Researcher: The target is a DUF1203 domain-containing protein from an unclassified Sphingomonas: MAFRILGLDPAPFRPLFRLSQNELVACGARRCIVDAMPGYPDRIALRDLAVGETAILINYTHQPADTAYRASHAIFVGETSSHRADMVDAIPEALRRRPISLRAFDGRGEMTDAALSDGAVLQAAIERLFADPAVAYLHAHYAVRGCYAARIERATADLLNDGAD

The starting binder is a nanobody: EVQLVESGGGLVQAGGSLRLFCAASGFTVRNYNMAWLRQAPGKRREWVALILDIGVIVYADSVKDRFTISRDNAKNTVSLQMNSLKPEDTAIYFCARQFSARYDLWGQGTQVTVSS

A model of the two together, with the target as the first chain:
Amino acid sequence: MAFRILGLDPAPFRPLFRLSQNELVACGARRCIVDAMPGYPDRIALRDLAVGETAILINYTHQPADTAYRASHAIFVGETSSHRADMVDAIPEALRRRPISLRAFDGRGEMTDAALSDGAVLQAAIERLFADPAVAYLHAHYAVRGCYAARIERATADLLNDGAD
Amino acid sequence: EVQLVESGGGLVQAGGSLRLFCAASGFTVRNYNMAWLRQAPGKRREWVALILDIGVIVYADSVKDRFTISRDNAKNTVSLQMNSLKPEDTAIYFCARQFSARYDLWGQGTQVTVSS
């Protein structure tokens, strides 16, 4: 079966890069200048940001469902990340480099299964979890710090339904 | 049943104002990032405004300072106040719920037509 790995839509994040220091602090965010590579995995393009690039660190509610699994994490989004990742049957480099915690959810947002996998061989774990028809989608988390990385779907999902640039 | 229903669209002259409403049922809008998007004739659907569950509000450059998104948690609604309307704002306007990397729930859309 085919799968797709999705980054975040960049459009709503672009205005944040024009906010003042006080405005960013008011929403619990901060501007960072990237000082190591790897070290700043961007959630839009699912790449490691290069030294000298600007990122924003912001709390993002990646699992908003009204269940015990409602969750948020700090994420990086890069200023120059103009194109969201949408990779079919391929693992983005930022995930490939790292150990990944996969979390499987049903349509109500209840966690039904999980797997820990090296990112370089993540495809096998994705396919195993999707063998269960109750699984509606997966979330990938970077296992060391636990931060949300990406959404994973069966490749039948149509990104065009989002409508946004 | 989980759904979004838009209302408030119509015909308005350039320079005028209009307020759109989005009523949610089956979930609590406060817990989600909520967005307005629009689709003009012959164009791709584009993002207009987003309100994050944590209260952060962002706008597309084309509507900044003219449009205001707001959330009424007691009524479980999201609204879009549109001021200083231009013919270029003519579109079908959609309310959408954001879930991780996608909009997983959409309203039917409401037509806004701005005459010159």
């Amino acid at each position: 079966m085919a799968f797709r790995i999705l980054g975040l839509d960049p459009a709503p994040f672009r205005p944040l890069f024009r906010l003042s220091q006080n405005e960013l602090v008011a929403c619990g965010a901060r501007r960072c200048i990237v000082d190591a590579m790897p070290g700043y995995p961007d959630r839009i393009a699912l790449r490691d940001l290069a030294v000298g690039e600007t990122a924003i660190l912001i709390n993002y509610t990646h699992q908003p469902a009204d269940t015990a699994y409602r969750a948020s994490h700090a994420i990086f989004v890069g200023e120059t990340s103009s194109h969201r990742a949408d990779m079919v049957d391929a693992i983005p480099e930022a995930l490939r480099r790292r150990p990944i915690s996969l979390r499987a959810f049903d349509g109500r947002g209840e966690m039904t299964d999980a797997a820990l996998s090296d990112g370089a061989v993540l495809q096998a774990a994705i396919e195993r979890l999707f063998a269960d028809p109750a699984v509606a989608y997966l979330h990938a988390h970077y296992a060391v710090r636990g931060c949300y990385a990406a959404r994973i779907e069966r490749a039948t999902a149509d990104l065009l339904n989002d409508g946004a640039d | 049943e989980v759904q979004l229903v838009e209302s408030g669209g119509g015909l308005v002259q350039a320079g005028g104002s209009l307020r759109l409403f989005c009523a949610a049922s089956g979930f609590t809008v406060r817990n989600y990032n909520m967005a307005w998007l629009r689709q003009a004739p012959g164009k791709r659907r584009e993002w207009v405004a987003l309100i994050l569950d944590i209260g952060v509000i962002v706008y597309a450059d084309s509507v900044k300072d003219r449009f205001t998104i707001s959330r009424d948690n007691a009524k479980n609604t999201v609204s879009l106040q549109m001021n200083s309307l231009k013919p270029e704002d003519t579109a079908i306007y959609f309310c959408a719920r954001q879930f991780s990397a996608r909009y997983d729930l959409w309203g039917q859309g409401t037509q806004v037509t701005v005459s010159s």

How does it sit on the target?

Modeller: Every structure and outcome here is computed rather than measured, with each effect drawn from comparing predicted interfaces. Numbering runs sequentially along each chain, without an antibody scheme.

In the binder's CDR3, F99 rests against target Q63, P64 and Y137, S100 hydrogen-bonds to target Y60, H139 and R151, and R102 forms a salt bridge with target E153. CDR1 meets target P64 and R70. CDR2 and framework W47 cover a helical patch around target P12 and P15.

Researcher: Taking that design as the reference, is Y32R with F99D likely to strengthen binding?

Modeller: No, the pair is predicted to weaken it. Binder Y32 and F99 both lie against target P64, and with charged replacements there is no reliable pose. Aromatic rings suit a proline's nonpolar surface, so losing them plausibly matters, but this step cannot separate the two mutations.

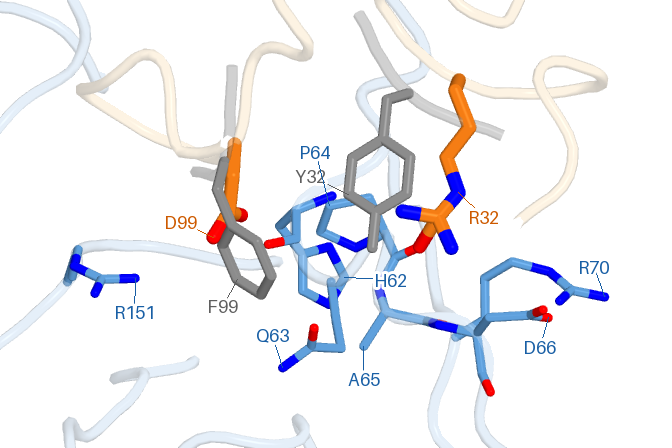
F99D and Y32R near target Q63, P64 and R151, with old side chains gray, new ones orange and target residues blue. Only one of the repeated predictions is pictured each time, with dashes for its possible hydrogen bonds; the text counts only contacts that most of the models share.

Researcher: True or false: D53N with Y103Q strengthens binding.

Modeller: False; predicted binding gets weaker. In CDR2, D53 hydrogen-bonds to target T61 and pairs with the charge of target R70, while Y103 in CDR3 only grazes the target. Neutral asparagine cannot keep that salt bridge, but the variant's placement is uncertain, and either mutation could be responsible.

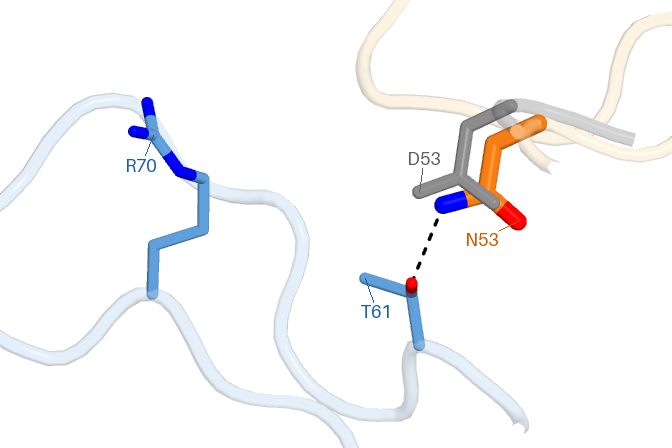
D53N beside target T61 and R70.

Researcher: Would A101G disrupt binding?

Modeller: Yes, modelled binding is reduced, so the starting design remains the reference. A101 in CDR3 touches target R151, and its backbone hydrogen-bonds to target R84. Glycine removes the methyl group and may loosen the loop in this design, though there is no dependable pose to confirm that.

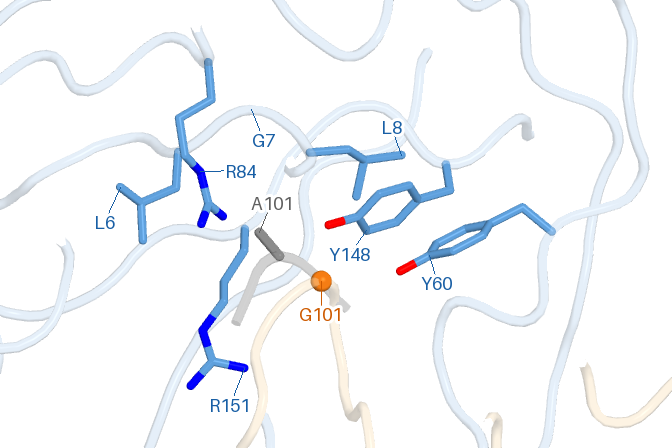
A101G among target L6, Y60, R84 and R151.

Researcher: Is binding preserved in the N33I variant?

Modeller: Preserved and greatly improved in the prediction, so N33I is carried forward. In CDR1, N33 hardly reaches target Y60, whereas isoleucine settles against target P12. A nonpolar side chain probably suits that ring better than an amide does. Nearby, binder T28 gains a hydrogen bond to target D66, and binder N31 leaves target R70 to bond with the backbone of P64. These shifts may contribute, although binder W47 loses its contact with P12.

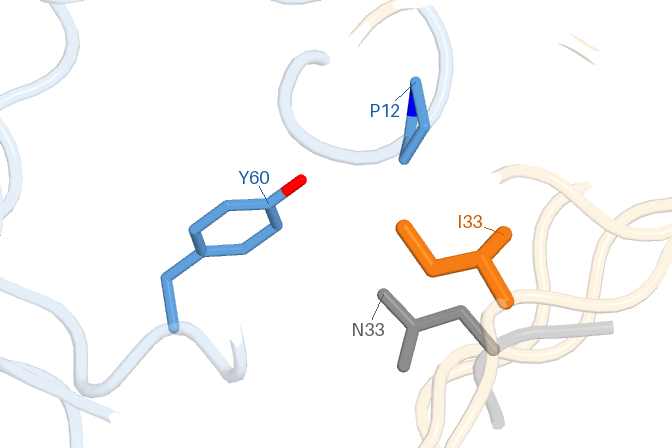
N33I with target P12 and Y60.

Researcher: Tell me plainly whether Y32L helps or harms.

Modeller: It harms predicted binding badly. Leucine still touches target P64, but the new CDR1 hydrogen bonds, from T28 to target D66 and from N31 to target P64, disappear. Both N31 and D53 of the binder gain bonds to target T61, without making up the loss. I infer that the tyrosine ring helps position the loop in a way leucine cannot.

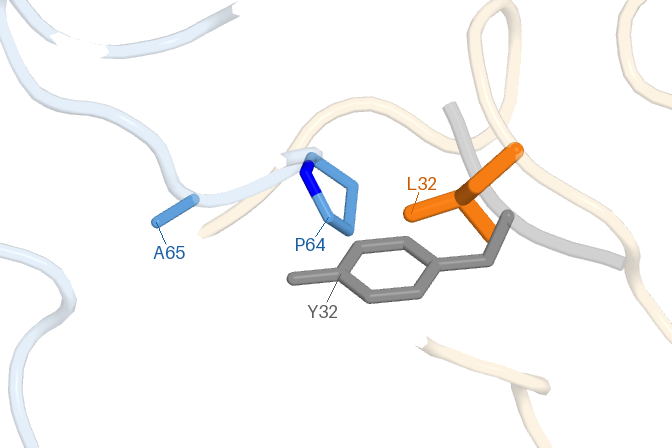
Y32L next to target P64 and A65.

Researcher: Does the S100V variant bind more tightly or more loosely than the reference?

Modeller: More loosely, by prediction. Binder S100 hydrogen-bonds to target H139 and leans on R151. Valine touches target Y60, H62, Y148 and R151, but has no hydroxyl to keep that bond, and binder R102 loses contact with target L6. Added packing seems a poor trade in a pocket lined with polar groups.

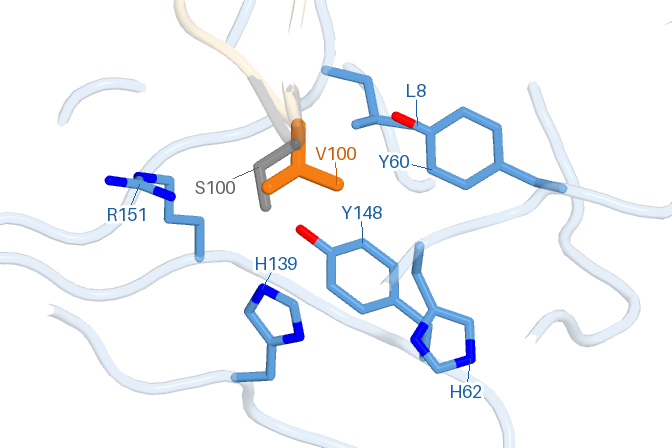
S100V among target Y60, H62, H139, Y148 and R151.

Researcher: Is S100N likely to strengthen binding?

Modeller: Yes, it is predicted to, and it joins N33I in the reference. Asparagine keeps the hydrogen bond to target H139 and adds bonds to target Y60, R151 and the backbone of H62. Its amide reaches farther than serine's hydroxyl and has separate donor and acceptor groups. Together with the valine result, this suggests that the pocket rewards satisfying its polar partners.

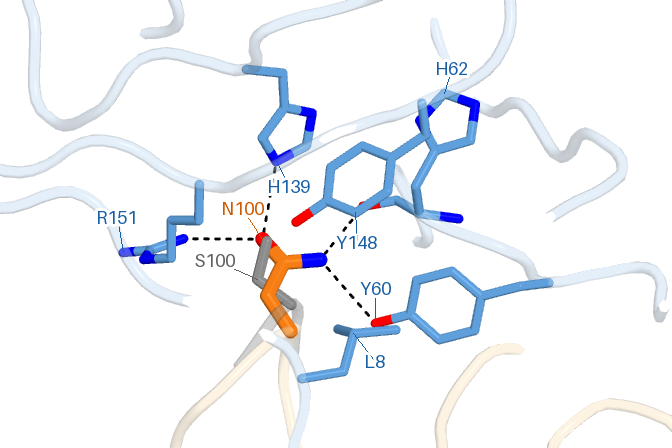
S100N among target Y60, H62, H139 and R151.

Researcher: True or false: Y103G strengthens binding.

Modeller: False; computed binding gets much weaker. Binder Y103 only brushes target D9, and glycine makes no lasting contact, so the direct contacts do not explain so large a loss. Binder Q98 also stops resting against D9. The tyrosine may support the shape of CDR3, which a flexible glycine would do poorly.

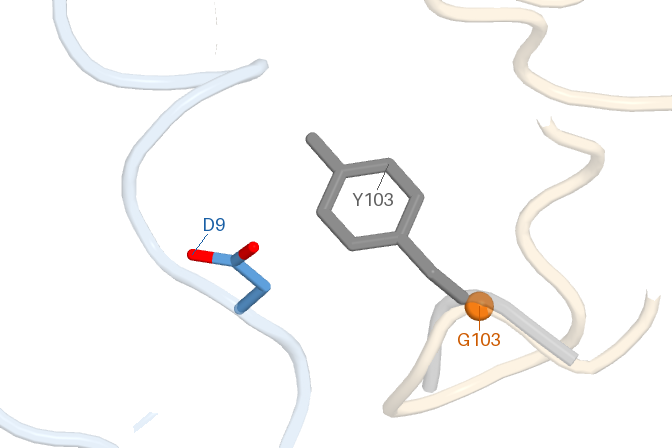
Y103G near target D9.

Researcher: Would A101L disrupt binding?

Modeller: Yes, severely, according to the prediction. In the reference, binder A101 sits against target L6 while its backbone bonds to target R84. The leucine variant has no trustworthy pose. A likely reason is that the loop runs too close to the target here to accommodate a larger side chain.

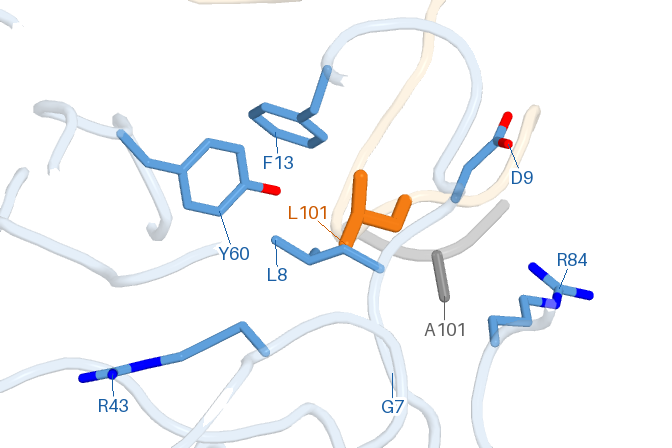
A101L laid onto the earlier design's pose, with target L8, F13, Y60 and R84.

Researcher: Is binding preserved if A101G is made in the present reference?

Modeller: Preserved and improved, as modelled, so A101G is kept. Glycine gives up the contact with target L6 but retains the backbone bond to R84. Binder F99 and N100 both gain packing against target H139, and binder V58 reaches target P12.

The same mutation is unfavorable in the starting design, which lacks N33I and S100N. Perhaps the bonds from N100 now secure the loop enough that flexibility lets it settle, though either earlier mutation could account for the reversal.

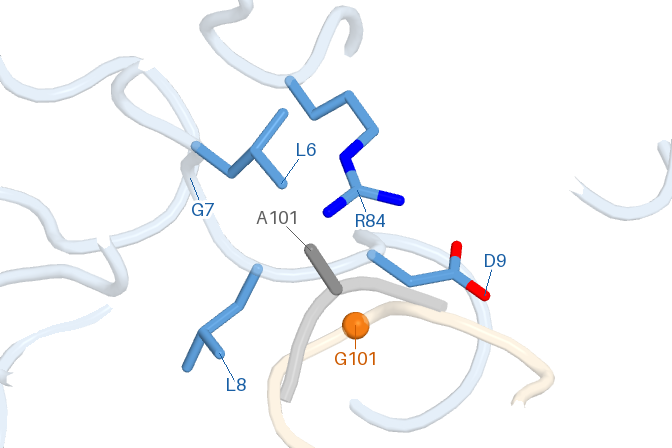
A101G beside target L6, L8, D9 and R84.

Researcher: Does N31A with G101Y help or harm?

Modeller: It does great harm to predicted binding. Alanine at binder position 31 loses the hydrogen bond and packing with target P64. Tyrosine at 101 loses the backbone bond to target R84 and lies against target F13, L16, I58 and Y60, with the binder in a different pose. That fits a shortage of room at 101, but N31A may share the blame.

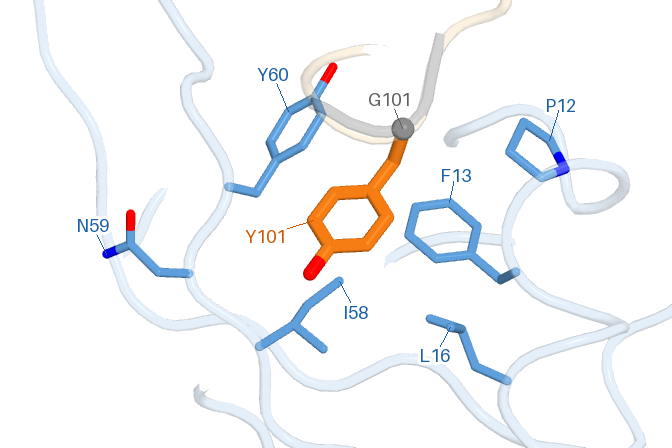
G101Y with the old binder laid onto the new pose, near target F13, L16, I58 and Y60.

Researcher: Does the L50P variant bind more tightly or more loosely than the reference?

Modeller: It is expected to bind more loosely. L50 in CDR2 covers target A11 and P12, while proline reaches only P12. Binder I33 and L52 gain contacts on that helical patch, but binder V58 loses target P12 and F99 loses target H139. Proline is shorter and lacks a backbone hydrogen-bond donor, so it may also disturb the binder's strand.

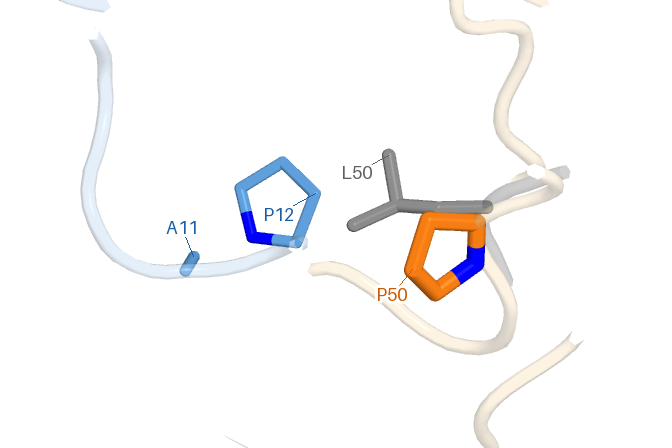
L50P beside target A11 and P12.

Researcher: Is F27Y likely to strengthen binding?

Modeller: No, it is predicted to be about neutral, and the reference stands. Either ring at this CDR1 position only skims target D66, so the added hydroxyl appears to find no useful partner.

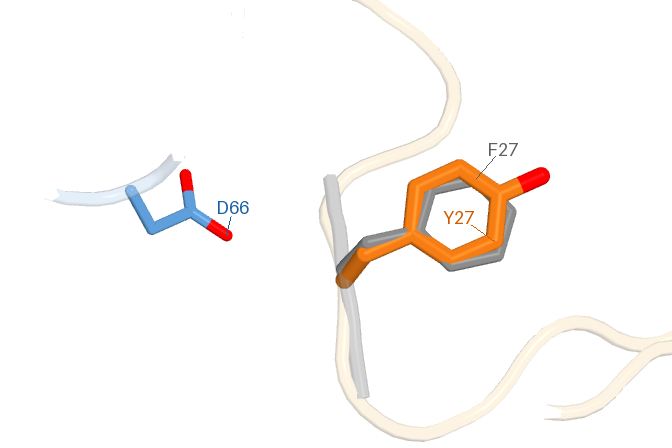
F27Y near target D66.

Researcher: True or false: F99Y strengthens binding.

Modeller: False; modelled binding is far weaker. Binder F99 fits against target P64, Y137 and H139. Tyrosine adds hydrogen bonds to target Q63 and Y137, but both it and binder N100 lose their packing with H139. Binder R102 also comes near target R84, another positive charge, and loses its bond to the backbone of target L159. Accommodating the hydroxyl seems to cost the loop more than the new bonds return.

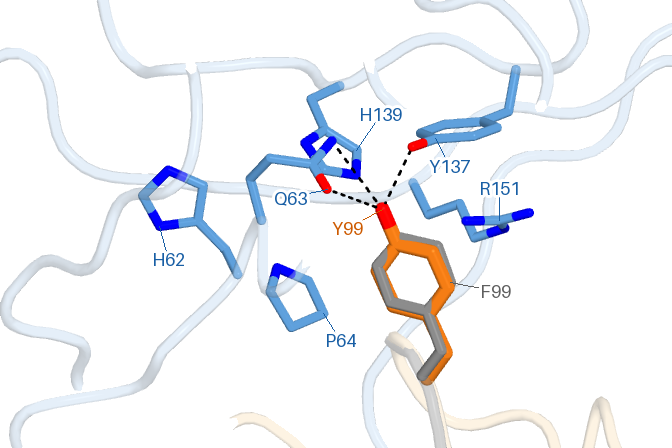
F99Y among target Q63, P64, Y137 and H139.

Researcher: Would L50Y with V58A disrupt binding?

Modeller: No, the pair enhances predicted binding, and both are kept. Binder Y50 still covers target A11 and P12 and adds a hydrogen bond to target D9. Also in CDR2, A58 keeps the contact with target P15 but lets go of P12. Binder I33 now reaches target F13, and binder D53 gains contacts with target T61. The smaller alanine may make room for the tyrosine, but neither mutation is tested alone.

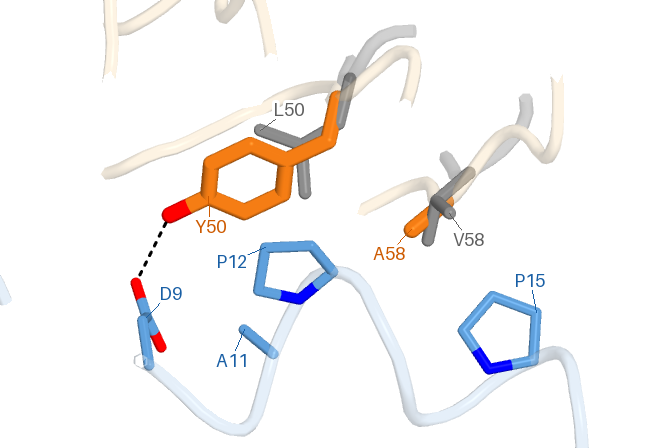
L50Y and V58A with target D9, A11, P12 and P15.

Researcher: Which design is best overall?

Modeller: The one carrying N33I, L50Y, V58A, S100N and A101G, which is predicted to bind far better than the start, with a confidently modelled interface: EVQLVESGGGLVQAGGSLRLFCAASGFTVRNYIMAWLRQAPGKRREWVAYILDIGVIAYADSVKDRFTISRDNAKNTVSLQMNSLKPEDTAIYFCARQFNGRYDLWGQGTQVTVSS

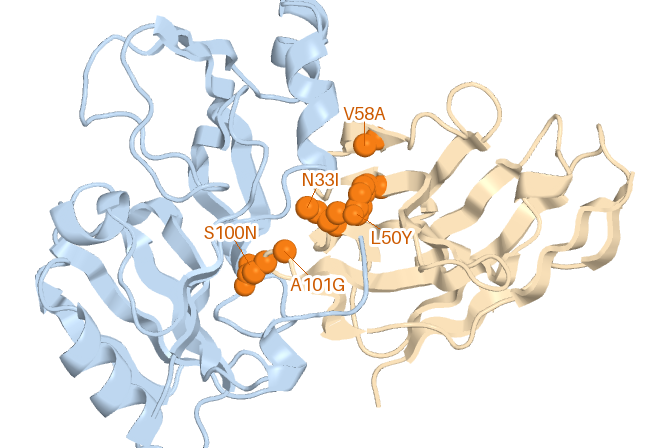
The whole final complex, with the target pale blue, the binder pale orange and side chains that differ from the start as orange spheres.

Researcher: What does this target want from a binder?

Modeller: The predictions favor nonpolar cover over target A11, P12, F13 and P15, supplied by binder I33, W47, L52 and the Y50 and A58 pair, with a hydroxyl reaching target D9. Around target P64, they favor binder Y32 and F99, flanked by hydrogen bonds from T28 and N31. The polar pocket of target Y60, H62, H139 and R151 prefers asparagine at binder position 100. Position 101 does best small, with its backbone bonded to target R84, and glycine wins only in the design that already has I33 and N100.

They argue against bulk at 101, valine at 100, proline at 50, leucine at 32, tyrosine at 99, and charges at 32 and 99 together. They also favor keeping Y103, despite its light contact. Across these steps, a new contact is worth judging by what happens to its neighbors, since added packing or hydrogen bonds can come with weaker predicted binding.